# Designing a minibinder for an Aureimonas HTH cro/C1-type domain-containing protein

Target, the HTH cro/C1-type domain-containing protein from Aureimonas: MMDGEEVYRARLAACLAAAEAASLPQVREKHLTAAKSWQALLDATMERKANVVALQHAASAKVPARDETMSETEFEIPDPVVDAIEEGTPAVKAFRQSSGQSQHDVAAEAGMTDERLAAIEQGSTPRNLELAVLSDVLDVPVDLLVDE

Starting binder: SSIAGIVQGLKELFLNHPDPSVAKKVFVSTLFEIPAKEMEEFYEEMSVVLDEIRARVRRDPKKYPNPEELLKVVDYAQAILHIGYPEAEEELAQ

Backbone model:
């Protein structure tokens, strides 16, 4: 399972490579600007992971600190979500149901139509933009919303 | 509807609405409605506006009810804008 940090790093690198290969300055500028957006998402991801590590450290103050890694950040998937995904439920649907939010409320918060969210929950492939906004709305790492 | 009018409306919402989450929701909904052929213009103009808003808030945070949250929303808006622009460019290329 690829986490969102790895995805964002790969896309950042692709944008920088495209900028270096571009012969026209206007094209180069557009790729560099796209690189800034992936860097911003990477920075936000790294900040969120750092906050989780800090909370885990505080929560484990009474537990022996056999900390093998400082950067370990794990989102724990609720058992009902695991069960639903194993039964073939699309990940967006499984996490939305686990959050207790309706399709209408999630679609409204994510800025997409009810029909589009319903299509995603029936197996339509979400766009990267849709994954990013759904990750924010559901508070779930983006890589967990991607189906195989 | 001109992109300039949409961008001006979003700028006023970011600067004047006391709750940054409202500006965030309207921005995201608006971005999903921008046609692919108009996305480059929206991206260019909105990027300038978002930079201006960030600069204003950093210069005078007391003018804004929740400046820390507003800055987070501006950064989020800029990040999702950068995702939407390459996707629109890819769509036009087929």
């Amino acid at each position: 399972m690829m986490d969102g940090e790895e995805v964002y790093r790969a896309r950042l690198a692709a944008c920088l490579a495209a900028a270096e290969a571009a012969s026209l300055p206007q094209v180069r500028e557009k790729h560099l600007t796209a690189a800034k957006s992936w860097q911003a998402l990477l920075d936000a991801t790294m900040e969120r992971k750092a906050n989780v590590v800090a909370l885990q450290h505080a929560a484990s103050a009474k537990v022996p600190a056999r900390d093998e890694t400082m950067s370990e950040t794990e989102f724990e998937i609720p058992d009902p979500v695991v069960d639903a995904i194993e039964e073939g439920t699309p990940a967006v649907k499984a996490f939305r149901q686990s959050s207790g939010q309706s399709q209408h409320d999630v679609a409204a918060e994510a800025g997409m139509t009810d029909e589009r969210l319903a299509a995603i929950e029936q197996g339509s492939t979400p766009r990267n933009l849709e994954l990013a906004v759904l990750s924010d709305v559901l508070d779930v790492p983006v890589d967990l919303l991607v189906d195989e | 509807s001109s992109i300039a009018g949409i961008v001006q409306g979003l700028k006023e919402l970011f600067l004047n609405h006391p709750d940054p989450s409202v500006a965030k929701k309207v921005f995201v909904s608006t971005l999903f409605e921008i046609p692919a052929k108009e996305m480059e213009e929206f991206y260019e103009e909105m990027s300038v506006v978002l930079d201006e808003i960030r600069a204003r808030v950093r210069r005078d945070p007391k003018k804004y009810p929740n400046p820390e949250e507003l800055l987070k929303v501006v950064d989020y808006a800029q990040a999702i804008l950068h995702i939407g622009y390459p996707e629109a460019e890819e769509e036009l290329a087929q």

All structures and binding outcomes here are computed predictions, and none comes from an experiment.

## Binder helices 3 and 2

Q: Round 1 tries Glu40Lys in binder helix 3, where the glutamate has no lasting contact with the target. Could this charge reversal wreck binding?

A: No, predicted binding stays about the same, and the starting design remains the parent. Lys40 makes no lasting contact either, which probably explains why either charge is tolerated. The pose shifts: binder Ser29 settles against target Gly111, while binder Glu87 loses its packing on target Asn128 and its hydrogen bond to the Leu129 backbone.

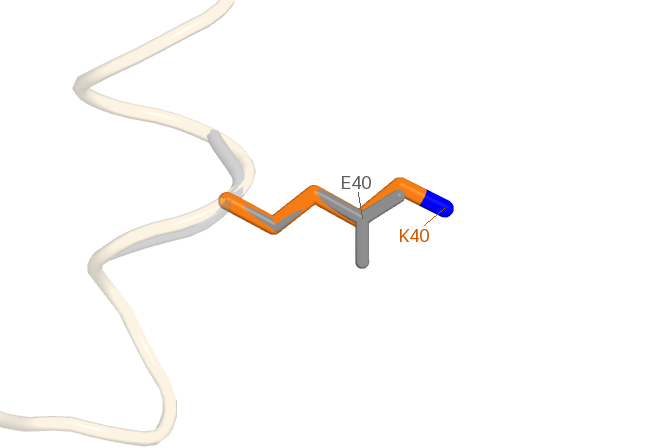
Glu40Lys, with the old side chain in gray and the new in orange; target residues are blue in these close-ups, but none is near enough to appear here. Throughout, dashed lines are the polar contacts of just the one model drawn; the text goes by what most predictions agree on, which may be fewer bonds.

Q: Ser29, in binder helix 2, only grazes target Gly111. Is Ser29Glu, in round 2, an improvement or a regression?

A: A large predicted regression, so the parent stays. The variant has no reliable pose from which to read contacts. A long, charged side chain may not fit so close to the target backbone, and it could be repelled by nearby target Glu109.

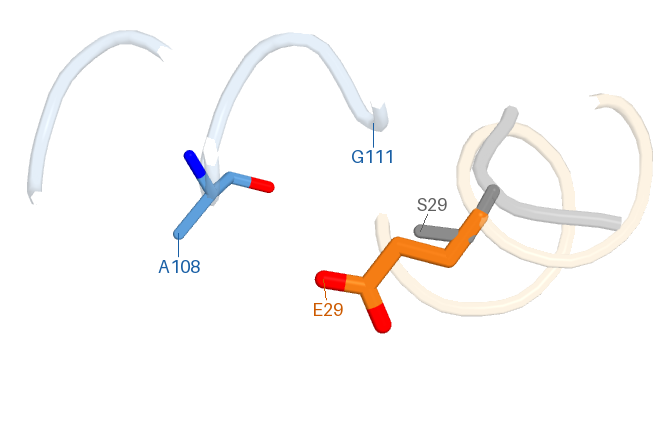
Ser29Glu, shown with target Ala108 and Gly111.

Q: Phe32, also in binder helix 2, lies against target Gly111, Leu129, Glu130 and Val133. Is round 3's Phe32His a gain-of-affinity mutation?

A: No, predicted affinity falls sharply, and the mutation is dropped. No dependable binding arrangement emerges. Histidine is still aromatic, but its smaller, more polar ring probably covers this partly hydrophobic patch poorly.

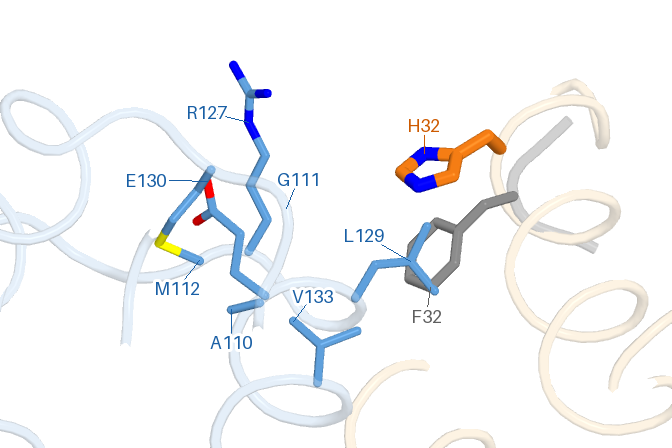
Phe32His amid target Gly111, Leu129, Glu130, Val133 and their neighbors.

## Around target Asp136

Q: Round 4 makes Tyr76Met in binder helix 4, replacing a tyrosine that rests on target Asp136. Would the variant be preferred over the parent?

A: No, the parent is predicted to bind far better and is retained. The variant cannot be placed on the target with confidence. Flexible methionine lacks both the rigid ring and the hydroxyl, and this round cannot tell which loss matters.

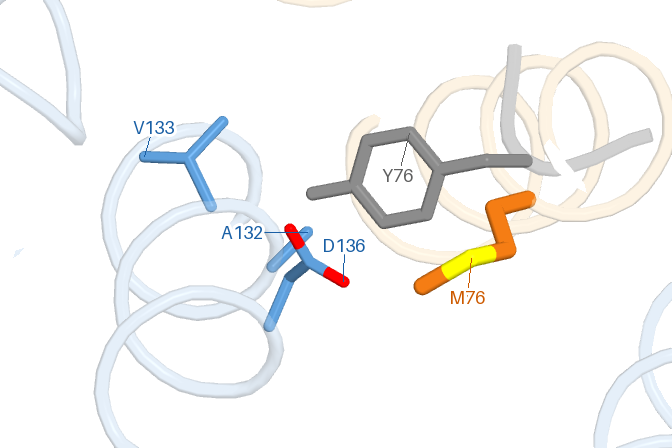
Tyr76Met beside target Ala132, Val133 and Asp136.

Q: Lys24, in binder helix 2, forms a salt bridge with the same target Asp136. Is Lys24Asn, in round 5, an upgrade?

A: No, it is a steep predicted downgrade and is discarded. The model finds no convincing pose. Asparagine is short and neutral, so the likely cause is the loss of a positive charge that can reach the aspartate.

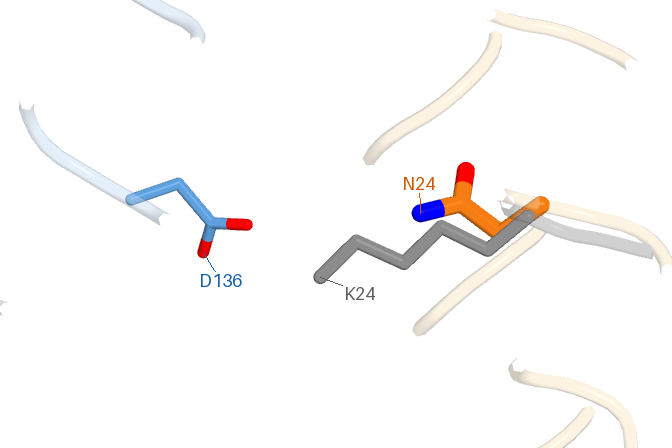
Lys24Asn, shown with target Asp136.

## Binder helix 3 and the contact with target Glu109

Q: Round 6 tries Tyr43Asp in binder helix 3, where the tyrosine has no persistent target contact. Is there reason to worry about binding?

A: Yes, binding is predicted to worsen greatly, so the parent is unchanged. The variant's pose is uncertain, and no lost contact explains the result. One possibility is that the ring supports the binder's own fold, a job that suits a small, charged helix-destabilizing residue like aspartate poorly.

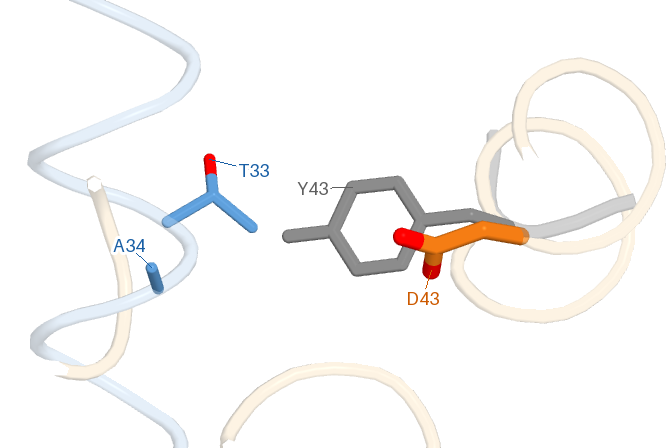
Tyr43Asp near target Thr33 and Ala34.

Q: Lys25, in binder helix 2, lies along target Glu109 and makes a salt bridge with it. Does round 7's Lys25Gln improve on the parent or fall behind?

A: It falls behind in predicted binding and is set aside. Its position on the target is unresolved. Glutamine can form hydrogen bonds but carries no charge, which suggests that the attraction to Glu109 matters.

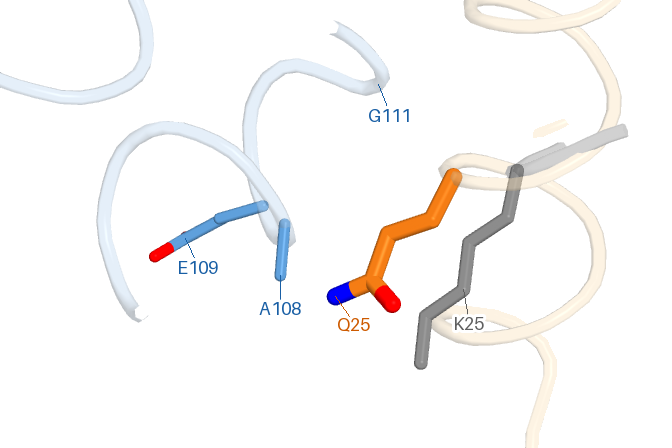
Lys25Gln beside target Ala108, Glu109 and Gly111.

## A binder loop and helix 4

Q: Round 8 combines His17Ser + Pro86Leu, the first in a binder loop and the second in helix 4. Neither original residue touches the target consistently. Does the pair bring a gain in affinity?

A: Yes, predicted affinity improves, and this variant becomes the parent. Neither new residue makes a lasting contact, but the pose shifts. The backbone of binder Phe32 gains a hydrogen bond to target Arg127, and binder Ile80 meets target Ala132, while binder Ile83 and Glu87 stop packing against target Asn128.

The benefit is probably indirect. Replacing a proline can make a helix more regular, but the mutations are tested only together, so neither can be given the credit.

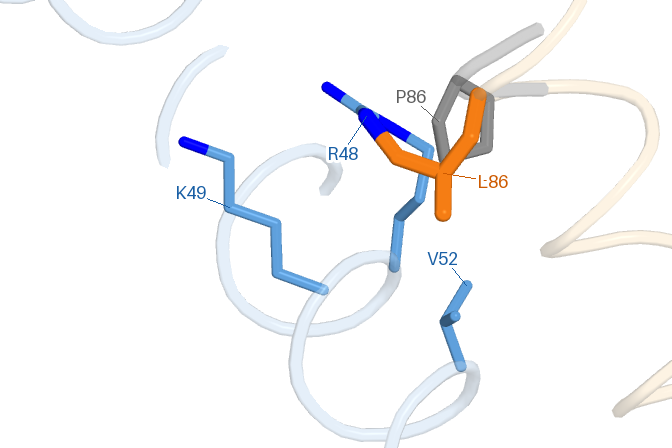
Pro86Leu, one of the paired mutations, near target Arg48, Lys49 and Val52.

Q: In this parent, binder Tyr76 still rests on target Asp136. Would round 9's Tyr76Phe, which removes only the hydroxyl, be preferred for engaging the target?

A: No, the parent is expected to bind better, and tyrosine stays. Phe76 still touches Asp136, but the pose moves. Binder Ile83 returns to target Asn128, and the hydrogen bond from the binder's Phe32 backbone to target Arg127 disappears. The hydroxyl seems to matter, perhaps as a polar neighbor for the aspartate, although no hydrogen bond between them is predicted.

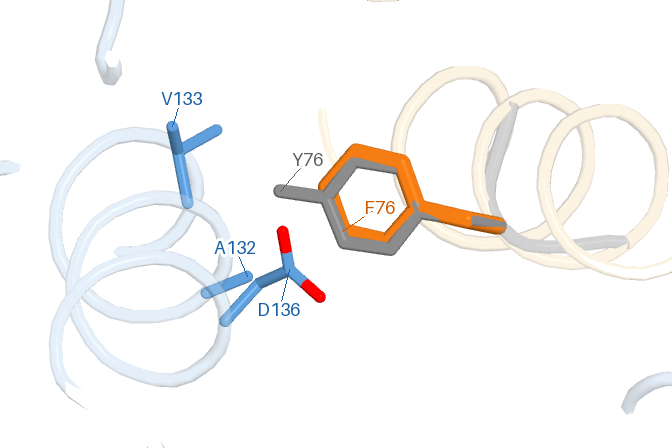
Tyr76Phe beside target Ala132, Val133 and Asp136.

Q: Round 10 puts a branched aliphatic side chain in place of that tyrosine against target Asp136. Is Tyr76Ile an upgrade?

A: No, it is a predicted downgrade and is not kept. Ile76 also touches Asp136, and again the pose changes. Binder Phe32 now leans on target Arg127 but loses its backbone hydrogen bond there, along with a contact to target Met112. Binder Ile80 leaves target Ala132, while binder Ile83 regains target Asn128.

Methionine, phenylalanine and isoleucine all lack tyrosine's polar tip, so hydrophobic bulk alone appears insufficient beside this charged residue.

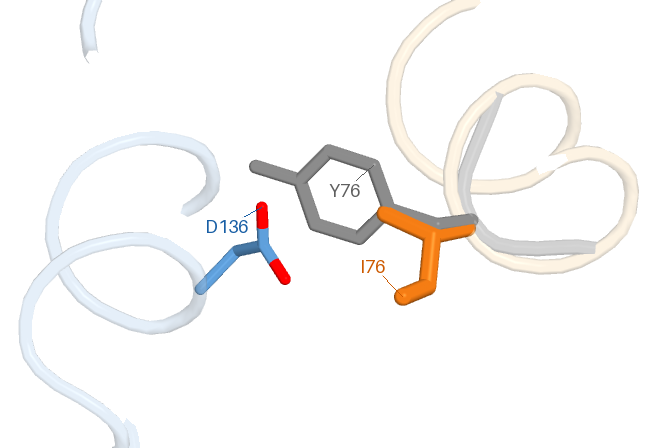
Tyr76Ile, shown with target Asp136.

## The patch around target Gly111

Q: The parent's Phe32 contacts target Gly111, Met112, Leu129, Glu130 and Val133, and its backbone hydrogen-bonds to target Arg127. Might Phe32Tyr, in round 11, spoil binding?

A: No, it is predicted to enhance binding, and the variant becomes the parent. Tyr32 adds a hydrogen bond to the backbone of target Ala110 and keeps the earlier contacts except the one with Val133. The likely advantage is that the ring still covers the patch while its hydroxyl finds a polar partner at the edge.

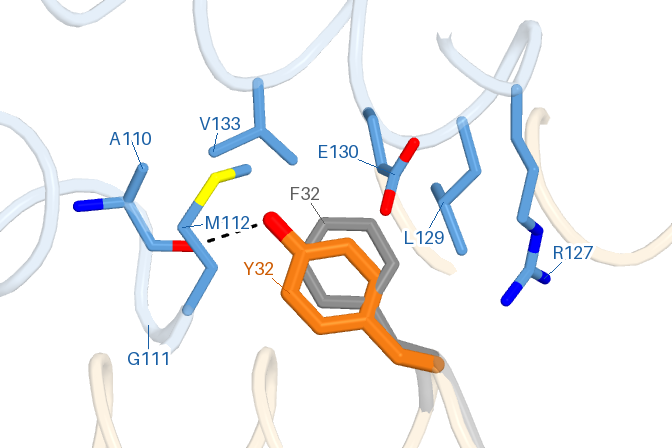
Phe32Tyr amid target Ala110, Gly111, Met112, Arg127, Leu129, Glu130 and Val133.

## Outside the contact surface

Q: Asn66 sits in a binder loop with no sustained target contact. Is round 12's Asn66Leu an improvement or a regression?

A: A predicted improvement, and it is carried forward in the parent. Leu66 makes no sustained contact either, though the pose shifts. The contacts do not explain the gain; leucine might steady the loop by packing within the binder.

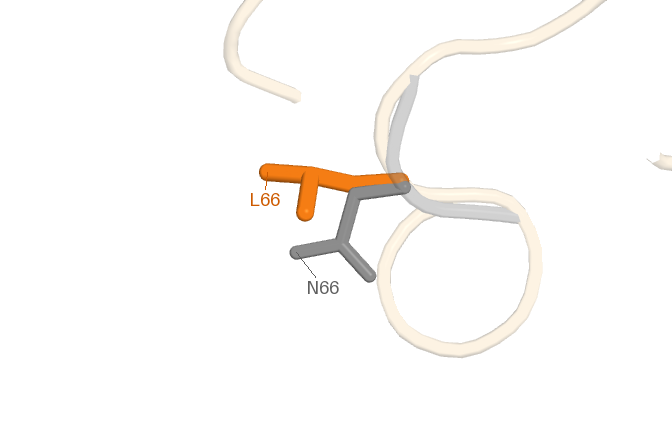
Asn66Leu, with no target residue close enough to draw.

Q: Round 13 reverses a charge in binder helix 3 with Arg56Glu, where the arginine has no regular target partner. Does affinity rise?

A: No, predicted affinity is essentially unchanged, and the parent keeps Arg56. Glu56 also stays clear of the target, probably making its charge unimportant. Elsewhere, binder Tyr43 meets target Lys30 and binder Asp75 meets target Ala40 and Leu41, but these added contacts bring no evident benefit.

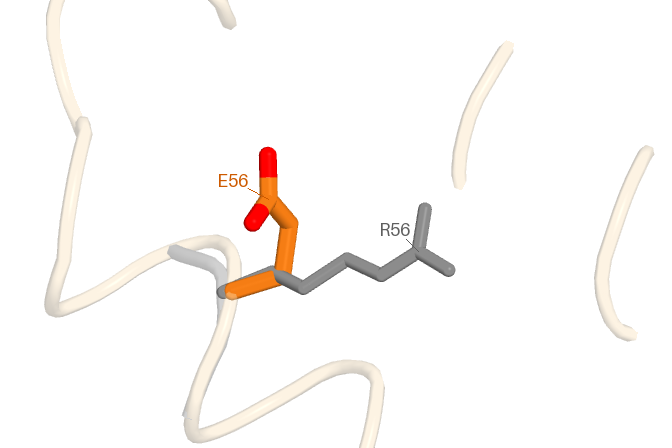
Arg56Glu, with no target residue within drawing range.

## The helix 2 face

Q: Binder Lys25 still lies along target Glu109 and forms its salt bridge. Would round 14's Lys25Arg be preferred over the parent?

A: No, neither is predicted to bind clearly better, so lysine stays. Arg25 preserves both the packing and the salt bridge, and binder Tyr85 picks up a contact with target Lys30. Together with the glutamine result, this suggests that the position needs a long, positive side chain of either kind.

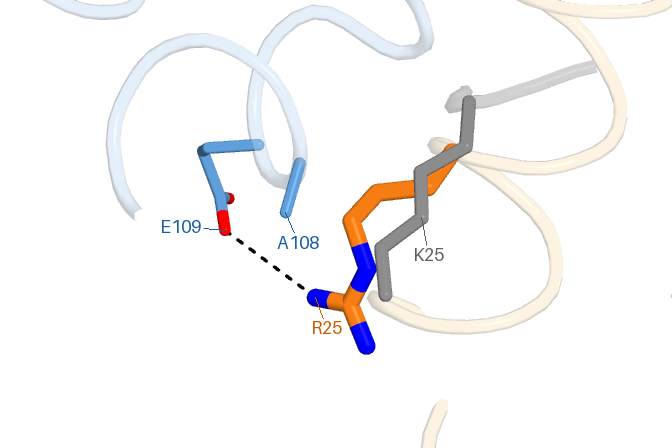
Lys25Arg beside target Ala108 and Glu109.

Q: Binder Tyr32 covers target Gly111, Met112, Leu129 and Glu130, with hydrogen bonds to the target's Ala110 backbone and Arg127. Is Tyr32Glu, in round 15, an upgrade?

A: No, it is a severe predicted downgrade, and Tyr32 stays. No trustworthy pose is found. Glutamate removes the ring and would bring a negative charge near target Glu130. As with histidine, the likely lesson is that the patch needs a large, mostly nonpolar face.

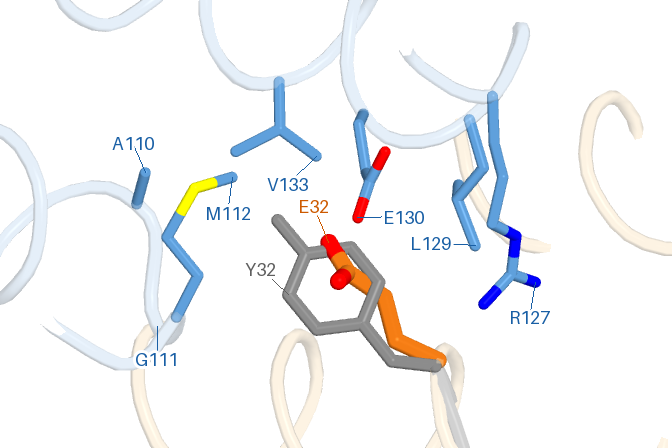
Tyr32Glu amid target Ala110, Gly111, Met112, Arg127, Leu129, Glu130 and Val133.

## The design and its interface

The best design overall is the round 12 variant, carrying His17Ser + Phe32Tyr + Asn66Leu + Pro86Leu. It is predicted to bind far better than the starting design, and its interface is modelled with confidence.

Final binder: SSIAGIVQGLKELFLNSPDPSVAKKVFVSTLYEIPAKEMEEFYEEMSVVLDEIRARVRRDPKKYPLPEELLKVVDYAQAILHIGYLEAEEELAQ

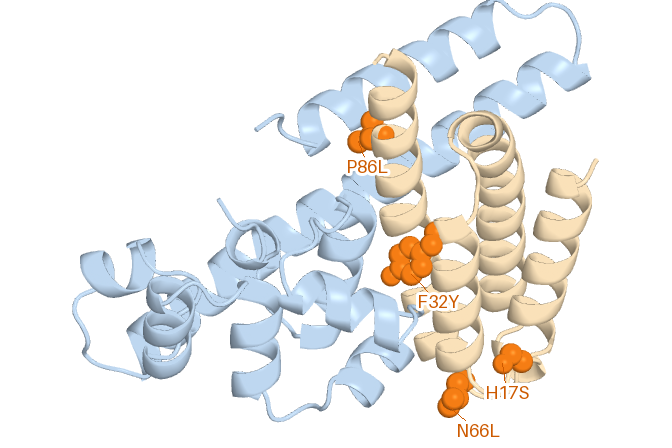
The final complex, with the target in pale blue, the binder in pale orange and the side chains that differ from the start as orange spheres.

## What this target wants from a binder

On binder helix 2, the predictions favor a large aromatic residue at position 32, preferably tyrosine, whose hydroxyl can reach the target's Ala110 backbone. They also favor positive charges facing the target's acids: lysine at 24 for Asp136, and lysine or arginine at 25 for Glu109. Small Ser29 fits against target Gly111, while binder Val28 and Leu31 cover target Val133 and Leu129.

On binder helix 4, tyrosine is the favored residue at 76, against target Asp136. Binder Ile80 meets target Ala132 and Val133, Ile83 meets target Leu129, Gln78 meets target Ser37, and His82 meets target Trp38 and Leu41. Binder Glu87 forms a salt bridge with target Arg127 and hydrogen-bonds to the backbone of target Asn128 and Leu129. These helix 4 contacts, apart from Tyr76, are untested by mutation, as are Val28 and Leu31.

Away from direct contact, the predictions favor binder Leu66 and the pairing of Ser17 with Leu86, and tolerate either charge at 40 and 56. They disfavor neutral replacements at binder positions 24 and 25, acidic residues at 29, 32 and 43, histidine at 32, and purely nonpolar side chains at 76.